The chemical problem at this site is a mixed surface. Leucines and valines offer greasy patches that reward buried nonpolar side chains, while nearby glutamates, an arginine and polar loop residues ask for matching charge or hydrogen bonds. A binder has to satisfy both without placing the wrong chemistry in either.

The target is a phosphopantetheine-binding protein from Nocardia, and the binder is an 88-residue minibinder. All structures and binding effects described here are computed predictions, not laboratory observations. Each design is compared with the reference, the best design so far, and its replacements are kept only if it becomes the new reference.

Target sequence: MANETPTFHIVRQRLSEVLQIDETAIEPEAMLLALPGVDSLRLVEVVVRVENDLGVSLLNQEESLLKVRTVADLADLAELTERSR

Starting binder, the first reference: EEEEEEEAFLFLVEFRIALLEYIVRRLERAAERNEENREEVEELLEKIREGLREIRRRAGSGDEEEVVKAFREILKHIRMLWRVLSRR

Structure prediction before any mutation:
């Protein structure tokens, strides 16, 4: 419940869709690489969908992108990018 | 434990490489529509492709710092290419 921002919901939804897992199984502290069915290409698909949903480019935050490890990290990056545009 | 950290490192390297390849494909499609500055565009694309090959080579060594430096260099070239493609 602590991470119920619109951006977190978008990230969780796209992870659920691409990975074919239940949204309720995607916790903010979950490591991206530990999510069922994850691989690097599927994570890129998630990033692309999130960029499209928010109308942003995560490339502007390259240092933060190199440090993303958890679901919350990805959502935080997307939110930061949205606020910085 | 060391094996799990190495796997996480290699996974994150592959994720970042896949992301850069996606971006390059977008830039290549944009470059096809931009006949002005074609030589500069082609030079930058080749530098980016060589950088991706270099990252894969460095990832095998396990030297995270050198891999991160290589990522930063590619991102610089991508930003330069984006600026060229946005020029009129």
């Amino acid at each position: 419940m602590a991470n119920e921002t619109p951006t977190f919901h978008i990230v969780r939804q796209r992870l659920s869709e691409v990975l074919q897992i239940d949204e309720t199984a995607i916790e903010p502290e979950a490591m991206l690489l530990a999510l069922p069915g994850v691989d690097s290409l599927r994570l890129v698909e998630v990033v692309v969908r999130v960029e499209n949903d928010l109308g942003v480019s995560l490339l502007n935050q390259e240092e933060s992108l190199l440090k993303v490890r958890t679901v919350a990290d990805l959502a935080d990056l997307a939110e930061l990018t949205e606020r910085s545009r | 434990e060391e094996e799990e950290e190495e796997e996480a490192f290699l996974f994150l390297v592959e994720f970042r490489i896949a992301l850069l390849e996606y971006i390059v494909r977008r830039l290549e499609r944009a470059a096809e529509r931009n006949e002005e500055n074609r030589e500069e565009v082609e030079e930058l694309l080749e530098k980016i492709r060589e950088g991706l090959r270099e990252i894969r080579r460095r990832a095998g060594s396990g030297d995270e710092e050198e891999v991160v430096k290589a990522f930063r260099e590619i991102l610089k070239h991508i930003r330069m290419l984006w600026r060229v493609l946005s020029r009129r």

## F11Y with F15Y

Problem: Do F11Y and F15Y, both on the binder's first helix, together make this binder a weaker binder of the target?

Solution: Yes, weaker, by prediction. The reference stays as it is. Neither it nor the variant has a pose clear enough to show what these side chains touch. Each replacement adds a polar hydroxyl to a nonpolar ring, which may be unwelcome, but the contacts cannot confirm that.

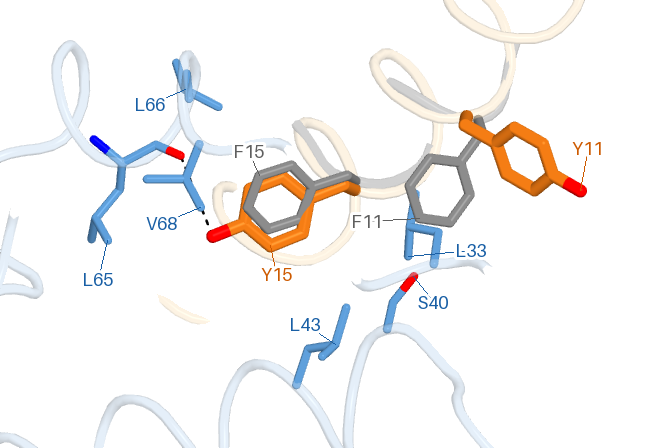
Close-up of F11Y and F15Y, old side chains gray, new ones orange and target residues blue, including Leu33, Leu43 and Leu65, with the old binder laid onto the new pose. Throughout, dashed lines are the polar contacts of just the one model drawn; a bond that most other predictions lack is treated as absent in the text.

## E7I with L19Y

Problem: What would you expect if E7I and L19Y, both on the first helix, were applied to the binder and then tested against the target?

Solution: Expect stronger binding, probably; the model ranks this design better, and it becomes the reference with both replacements. The pose is now readable. Binder Tyr19 lies against target Val44, Val47 and Glu51, with hydrogen bonds to Glu51 and to the backbone of Leu59. Ile7 has no lasting target contact. Tyrosine plausibly suits a spot that is both greasy and polar, though the pair was not separated.

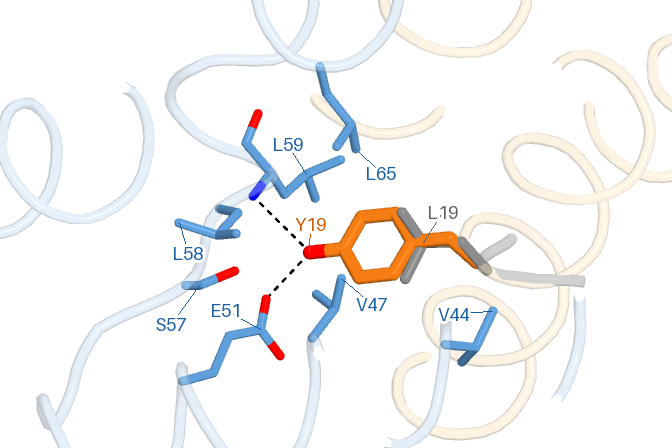
Close-up of L19Y with target residues including Val44, Val47, Glu51 and Leu59.

## F11Y with E64Q

Problem: If we introduced F11Y on the first helix and E64Q on the third, should we expect the binder to improve?

Solution: No, expect a decline in predicted binding; the reference is retained. In it, binder Phe11 nestles against target Leu33, Asp39 and Leu43, while Glu64 has no steady contact. The variant's pose is uncertain, so its new contacts are unknown. Tyrosine's added polarity may cost something beside the leucines, but E64Q could also contribute.

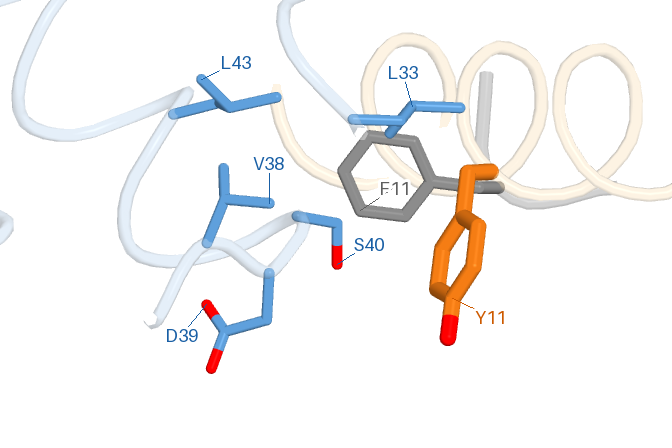
Close-up of F11Y with target residues Leu33, Val38, Asp39, Ser40 and Leu43.

## F11R with F15M

Problem: What is the net effect on binding when the reference is altered to give the F11R, F15M variant?

Solution: A large net loss in predicted binding, so neither replacement is kept. In the reference, Phe11 meets target Leu33, Asp39 and Leu43, and Phe15 fills in against Leu43, Val44, Val47 and Leu65. The variant yields no reliable pose. Likely the greasy surface misses two aromatic rings, one of them exchanged for a charge; the shares of blame cannot be divided.

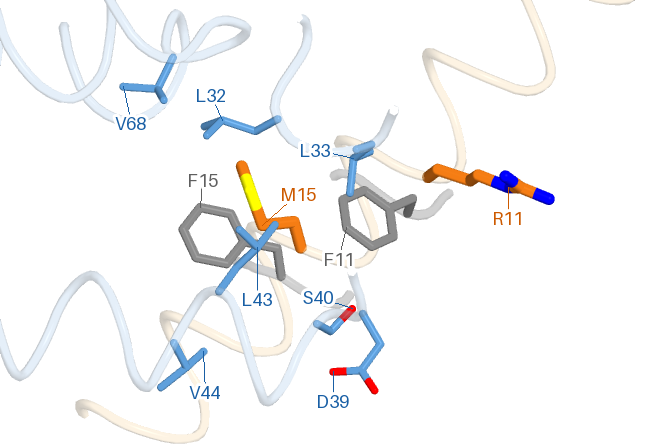
Close-up of F11R and F15M with target residues including Leu33, Asp39, Leu43 and Val44.

## F11Q with R72E

Problem: I would like to ask, if you don't mind, whether F11Q on the first helix plus R72E on the third is bad news for the binding of the binder.

Solution: Yes, it's bad news: predicted binding is worse, and the reference stands. There, Phe11 covers target Leu33, Asp39 and Leu43, and binder Arg72 forms a salt bridge with target Glu63. The variant's contacts cannot be read with confidence. Glu72 would bring negative charge towards a negative residue, and Gln11 is polar where the ring was greasy; either could hurt.

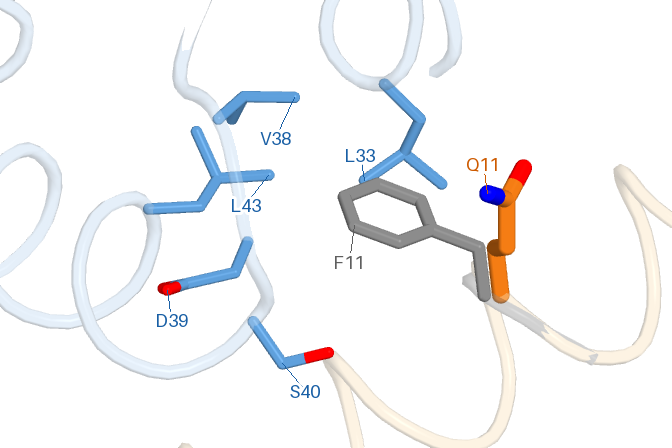
Close-up of F11Q with target residues Leu33, Val38, Asp39, Ser40 and Leu43.

## A18M with R26E

Problem: Say we engineered A18M and R26E, both on the first helix, into the binder. Gain, loss, or no real change in binding?

Solution: Loss, according to the model, and the reference is unchanged. Its Ala18 only grazes target Leu41 and Val44, and its Arg26 makes no steady contact. With the variant's pose unclear, the contacts do not explain the decline or say which replacement matters.

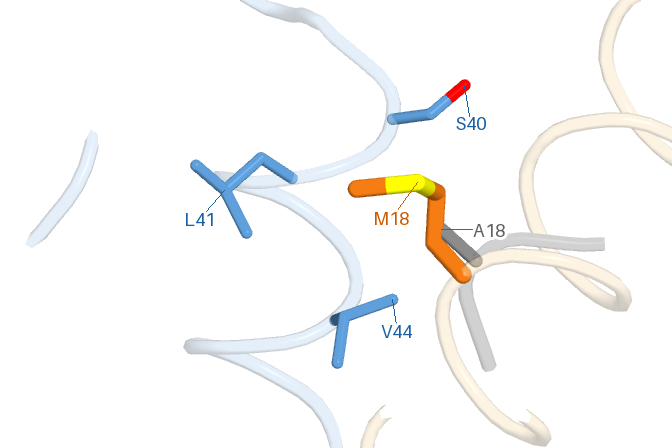
Close-up of A18M with target residues Ser40, Leu41 and Val44.

## F15Y with A18M

Problem: Do F15Y and A18M, about one helical turn apart on the first helix, make this binder a weaker binder of the target?

Solution: Yes, much weaker, by prediction; the reference carries on. Its Phe15 is surrounded by target Leu43, Val44, Val47 and Leu65, whereas Ala18 has only slight contact with Leu41 and Val44. No trustworthy pose emerges for the variant. A hydroxyl among those nonpolar side chains is a plausible cost, but A18M is present too.

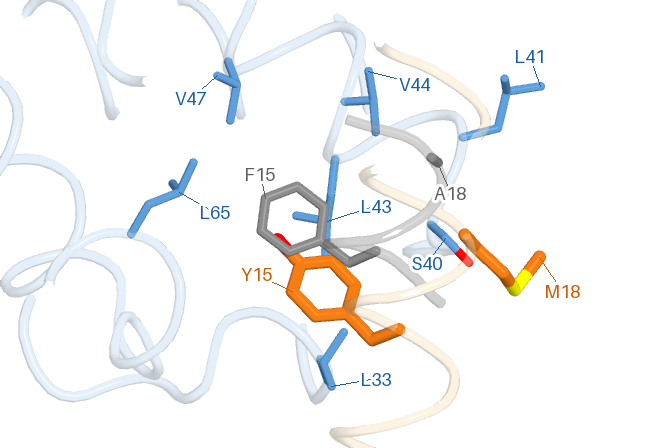
Close-up of F15Y and A18M with target residues including Leu43, Val44, Val47 and Leu65.

## R79K with L81I

Problem: What would you expect if R79K and L81I, both on the third helix, were applied to the binder and then tested against the target?

Solution: Expect stronger binding, probably. The model ranks this design better, so both replacements enter the reference. Arg79 had a salt bridge with target Glu62; Lys79 keeps the positive charge but touches Glu62 only lightly. Residue 81 lacks steady contact before and after. Elsewhere, binder Ile23 now rests on target Leu59. The contacts at the replaced positions do not account for the gain.

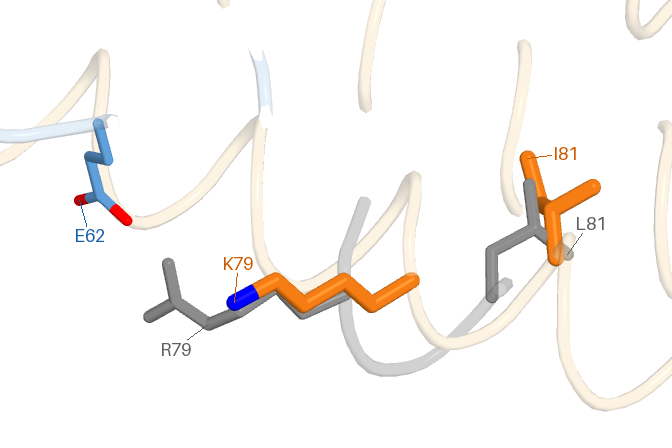
Close-up of R79K and L81I with target residue Glu62.

## A18I

Problem: If we introduced A18I on the first helix, should we expect the binder to improve?

Solution: No, expect no meaningful change in predicted binding; the reference keeps Ala18. That alanine sits against target Ser40. Ile18 reaches Ser40, Leu41 and Val44, and binder Phe11 and Glu14 also gain contact with Ser40, Phe11 through a backbone hydrogen bond as well. More contact brings no predicted benefit here, and the contacts do not say why.

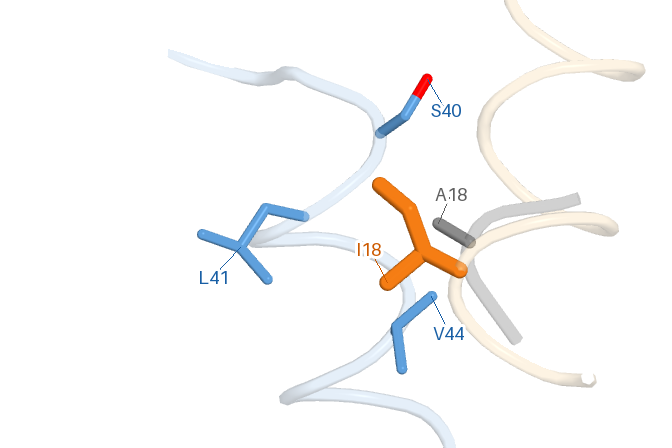
Close-up of A18I with target residues Ser40, Leu41 and Val44.

## E14H with F15Y

Problem: What is the net effect on binding when the reference is altered to give the E14H, F15Y variant, with both changes on the first helix?

Solution: A large net loss in predicted binding, and the reference remains. Its Glu14 makes only marginal contact with target Ser40, while Phe15 packs among Leu43, Val44, Val47 and Leu65. The variant's pose is not dependable. The hydroxyl added at 15 may be poorly suited to that greasy setting, though E14H cannot be excluded as a cause.

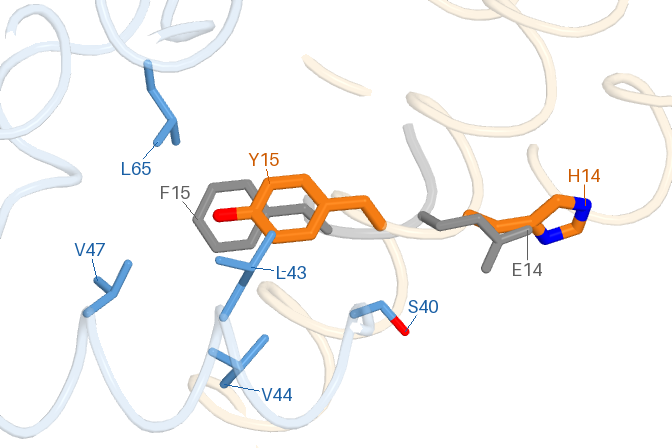
Close-up of E14H and F15Y with target residues Ser40, Leu43, Val44, Val47 and Leu65.

## Y19L with R72Y

Problem: I would like to ask, if you don't mind, whether Y19L on the first helix with R72Y on the third is bad news for the binding of the binder.

Solution: Yes, it's very bad news in the prediction, and the reference is kept. Its Tyr19 contacts target Val44, Val47, Glu51 and Leu59 and hydrogen-bonds to Glu51; its Arg72 pairs with Glu63. The variant has no clear pose. Leucine cannot supply a side-chain hydrogen bond, and tyrosine lacks arginine's positive charge, so either loss may matter.

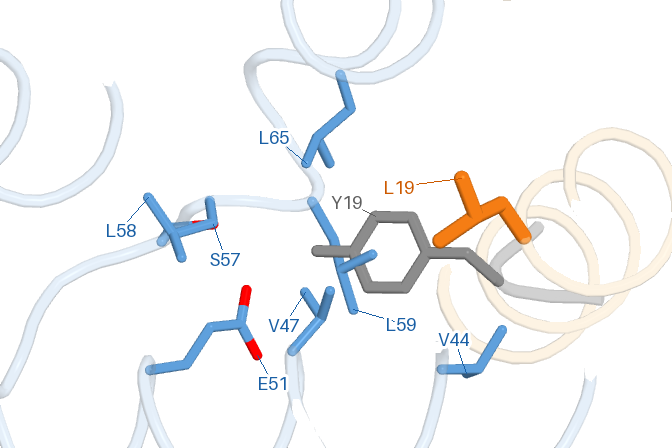
Close-up of Y19L with target residues including Val44, Val47, Glu51 and Leu59.

## F15L

Problem: Say we engineered F15L, on the first helix, into the binder. Gain, loss, or no real change in binding?

Solution: Loss, and a large one, by prediction; Phe15 stays in the reference. There it contacts target Leu43, Val44, Val47 and Leu65, while the variant's contacts are too uncertain to describe. This replacement stands alone, so the loss belongs to it. Leucine is also nonpolar, which suggests that the aromatic ring itself matters.

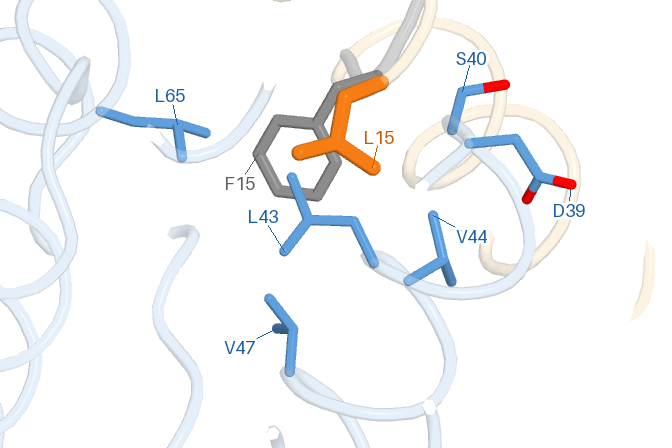
Close-up of F15L, laid onto the earlier design's pose, with target residues including Leu43, Val44, Val47 and Leu65.

## L20M with L75M

Problem: Do L20M on the first helix and L75M on the third make this binder a weaker binder of the target?

Solution: No, predicted binding is about unchanged, and the reference is not replaced. Leu20 only brushes target Leu59, and Met20 loses even that. Leu75 lies on Glu62; Met75 reaches both Leu59 and Glu62. Binder Tyr22 also gains contact with Val44. Swapping one flexible nonpolar side chain for another may simply change little.

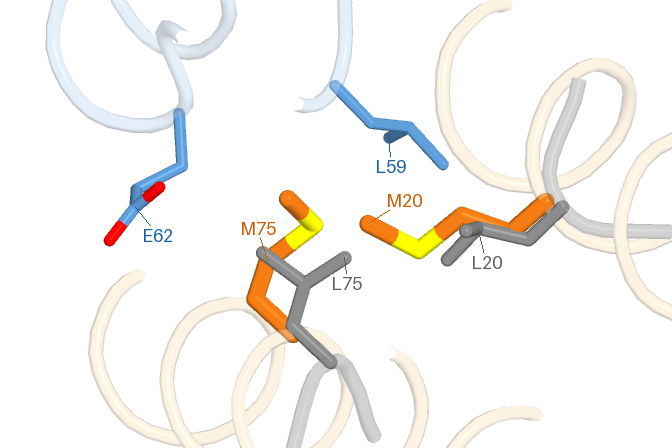
Close-up of L20M and L75M with target residues Leu59 and Glu62.

## I7F with A8L

Problem: What would you expect if I7F and A8L, neighbors on the first helix, were applied to the binder and then tested against the target?

Solution: Expect weaker binding, likely; the reference keeps Ile7 and Ala8. Its Ile7 packs against target Leu33, and Phe7 loses that steady contact. Residue 8 has only faint contact with Leu33 in either form. The larger Phe7 may fit less well, but the two replacements were not tested apart.

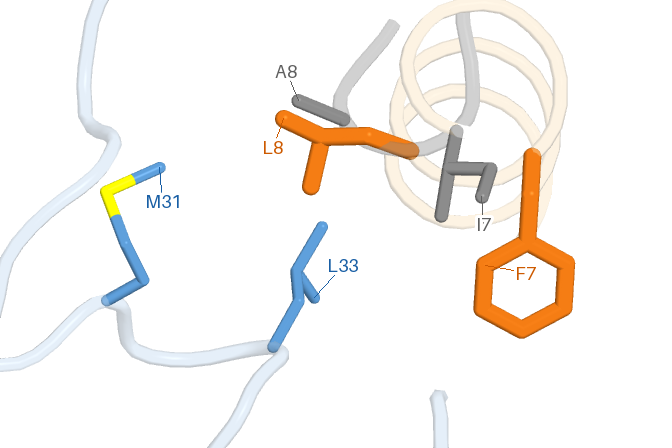
Close-up of I7F and A8L with target residues Met31 and Leu33.

## F11N with L75D

Problem: If we introduced F11N on the first helix and L75D on the third, should we expect the binder to improve?

Solution: No, expect a steep decline in predicted binding; neither replacement is adopted. In the reference, Phe11 packs against target Leu33, Val38, Asp39 and Leu43, and Leu75 against Glu62. The variant offers no firm pose. Asn11 gives up a greasy ring, and Asp75 would set negative charge near a glutamate; both are plausible costs.

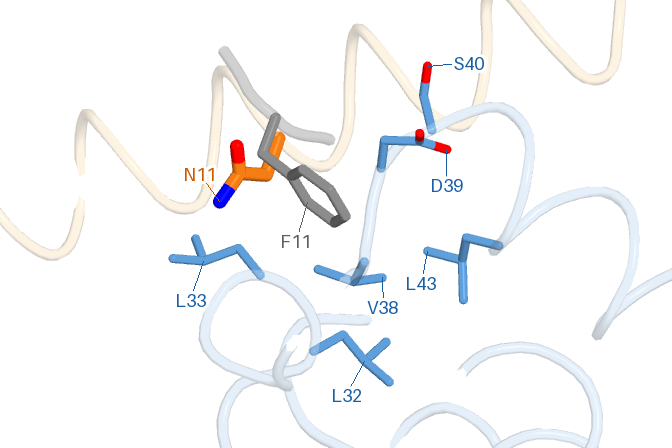
Close-up of F11N, laid onto the earlier design's pose, with target residues including Leu33, Val38, Asp39 and Leu43.

## A18Q with Y19M

Problem: What is the net effect on binding when the reference is altered to give the A18Q, Y19M variant, with adjacent changes on the first helix?

Solution: A large net loss in predicted binding, so the reference holds. Its Ala18 rests on target Ser40, and its Tyr19 touches Val44, Val47, Glu51 and Leu59, with a hydrogen bond to Glu51. The variant's pose is unresolved. Methionine has neither ring nor hydroxyl, a likely handicap at 19, though A18Q may share the blame.

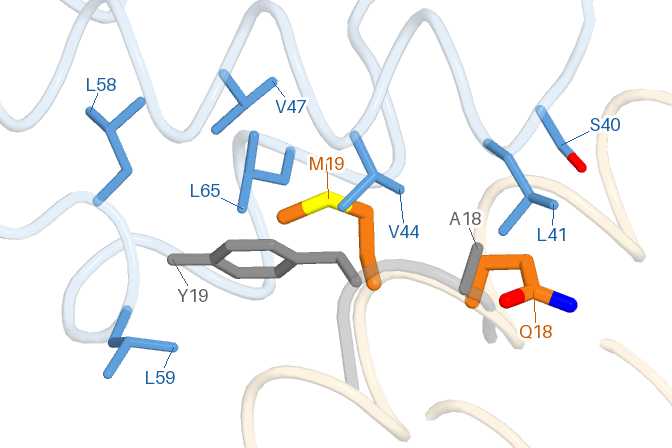
Close-up of A18Q and Y19M with target residues including Ser40, Val44, Val47 and Leu59.

## L20D

Problem: I would like to ask, if you don't mind, whether L20D, on the first helix, is bad news for the binding of the binder.

Solution: No, it's good news: predicted binding is far better, and L20D joins the reference. Residue 20 barely meets target Leu59 before or after. Elsewhere, binder Glu5 gains a salt bridge with target Arg69, Ala8 reaches Arg69 and Phe9 reaches Leu66. Meanwhile Arg16 loses Leu66, Tyr19 loses Val47 and Ile23 loses Leu59. Aspartate may suit a position with so little greasy contact, but the contacts do not fully explain so large a gain.

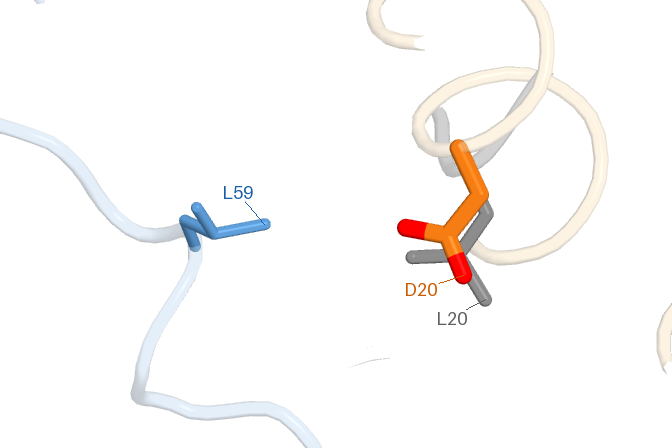
Close-up of L20D with target residue Leu59.

This last reference is the overall best, predicted to bind far better than the starting design. It carries E7I, L19Y, L20D, R79K and L81I.

Final binder sequence: EEEEEEIAFLFLVEFRIAYDEYIVRRLERAAERNEENREEVEELLEKIREGLREIRRRAGSGDEEEVVKAFREILKHIKMIWRVLSRR

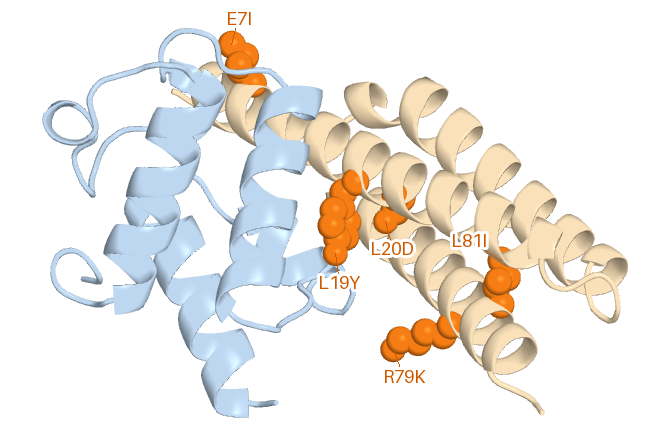
The whole final complex, target pale blue and binder pale orange, with side chains that differ from the start shown as orange spheres.

## What this target wants from a binder

The predictions favor a first helix that presents aromatic side chains to the target's greasy surface. Phe15, against Leu43, Val44, Val47 and Leu65, has the clearest support: leucine alone is predicted to cost a great deal, and tyrosine or methionine appears only in losing combinations. Phe11, near Leu33, Val38, Asp39 and Leu43, also seems best left as a nonpolar ring; tyrosine, arginine, glutamine and asparagine all accompany declines, but never alone.

Position 19 favors tyrosine, which combines a ring with hydrogen bonds to Glu51 and the Leu59 backbone. Leucine and methionine fare badly there, again in company. Position 18 tolerates isoleucine without gain, so extra bulk there promises little.

On the third helix, positive charge suits the acidic patch: Arg72 pairs with Glu62 and Glu63, and losing that charge coincides with weaker predictions. Position 75 appears to accept leucine or methionine, while aspartate is a doubtful choice. At position 20, on the sparsely contacted edge of the first helix, aspartate is strongly favored over leucine, whereas methionine, tested alongside L75M, brings no advantage.

The predictions advise against polar groups in the greasy pocket, negative charge beside the glutamates, and counting contacts as if each guaranteed a gain.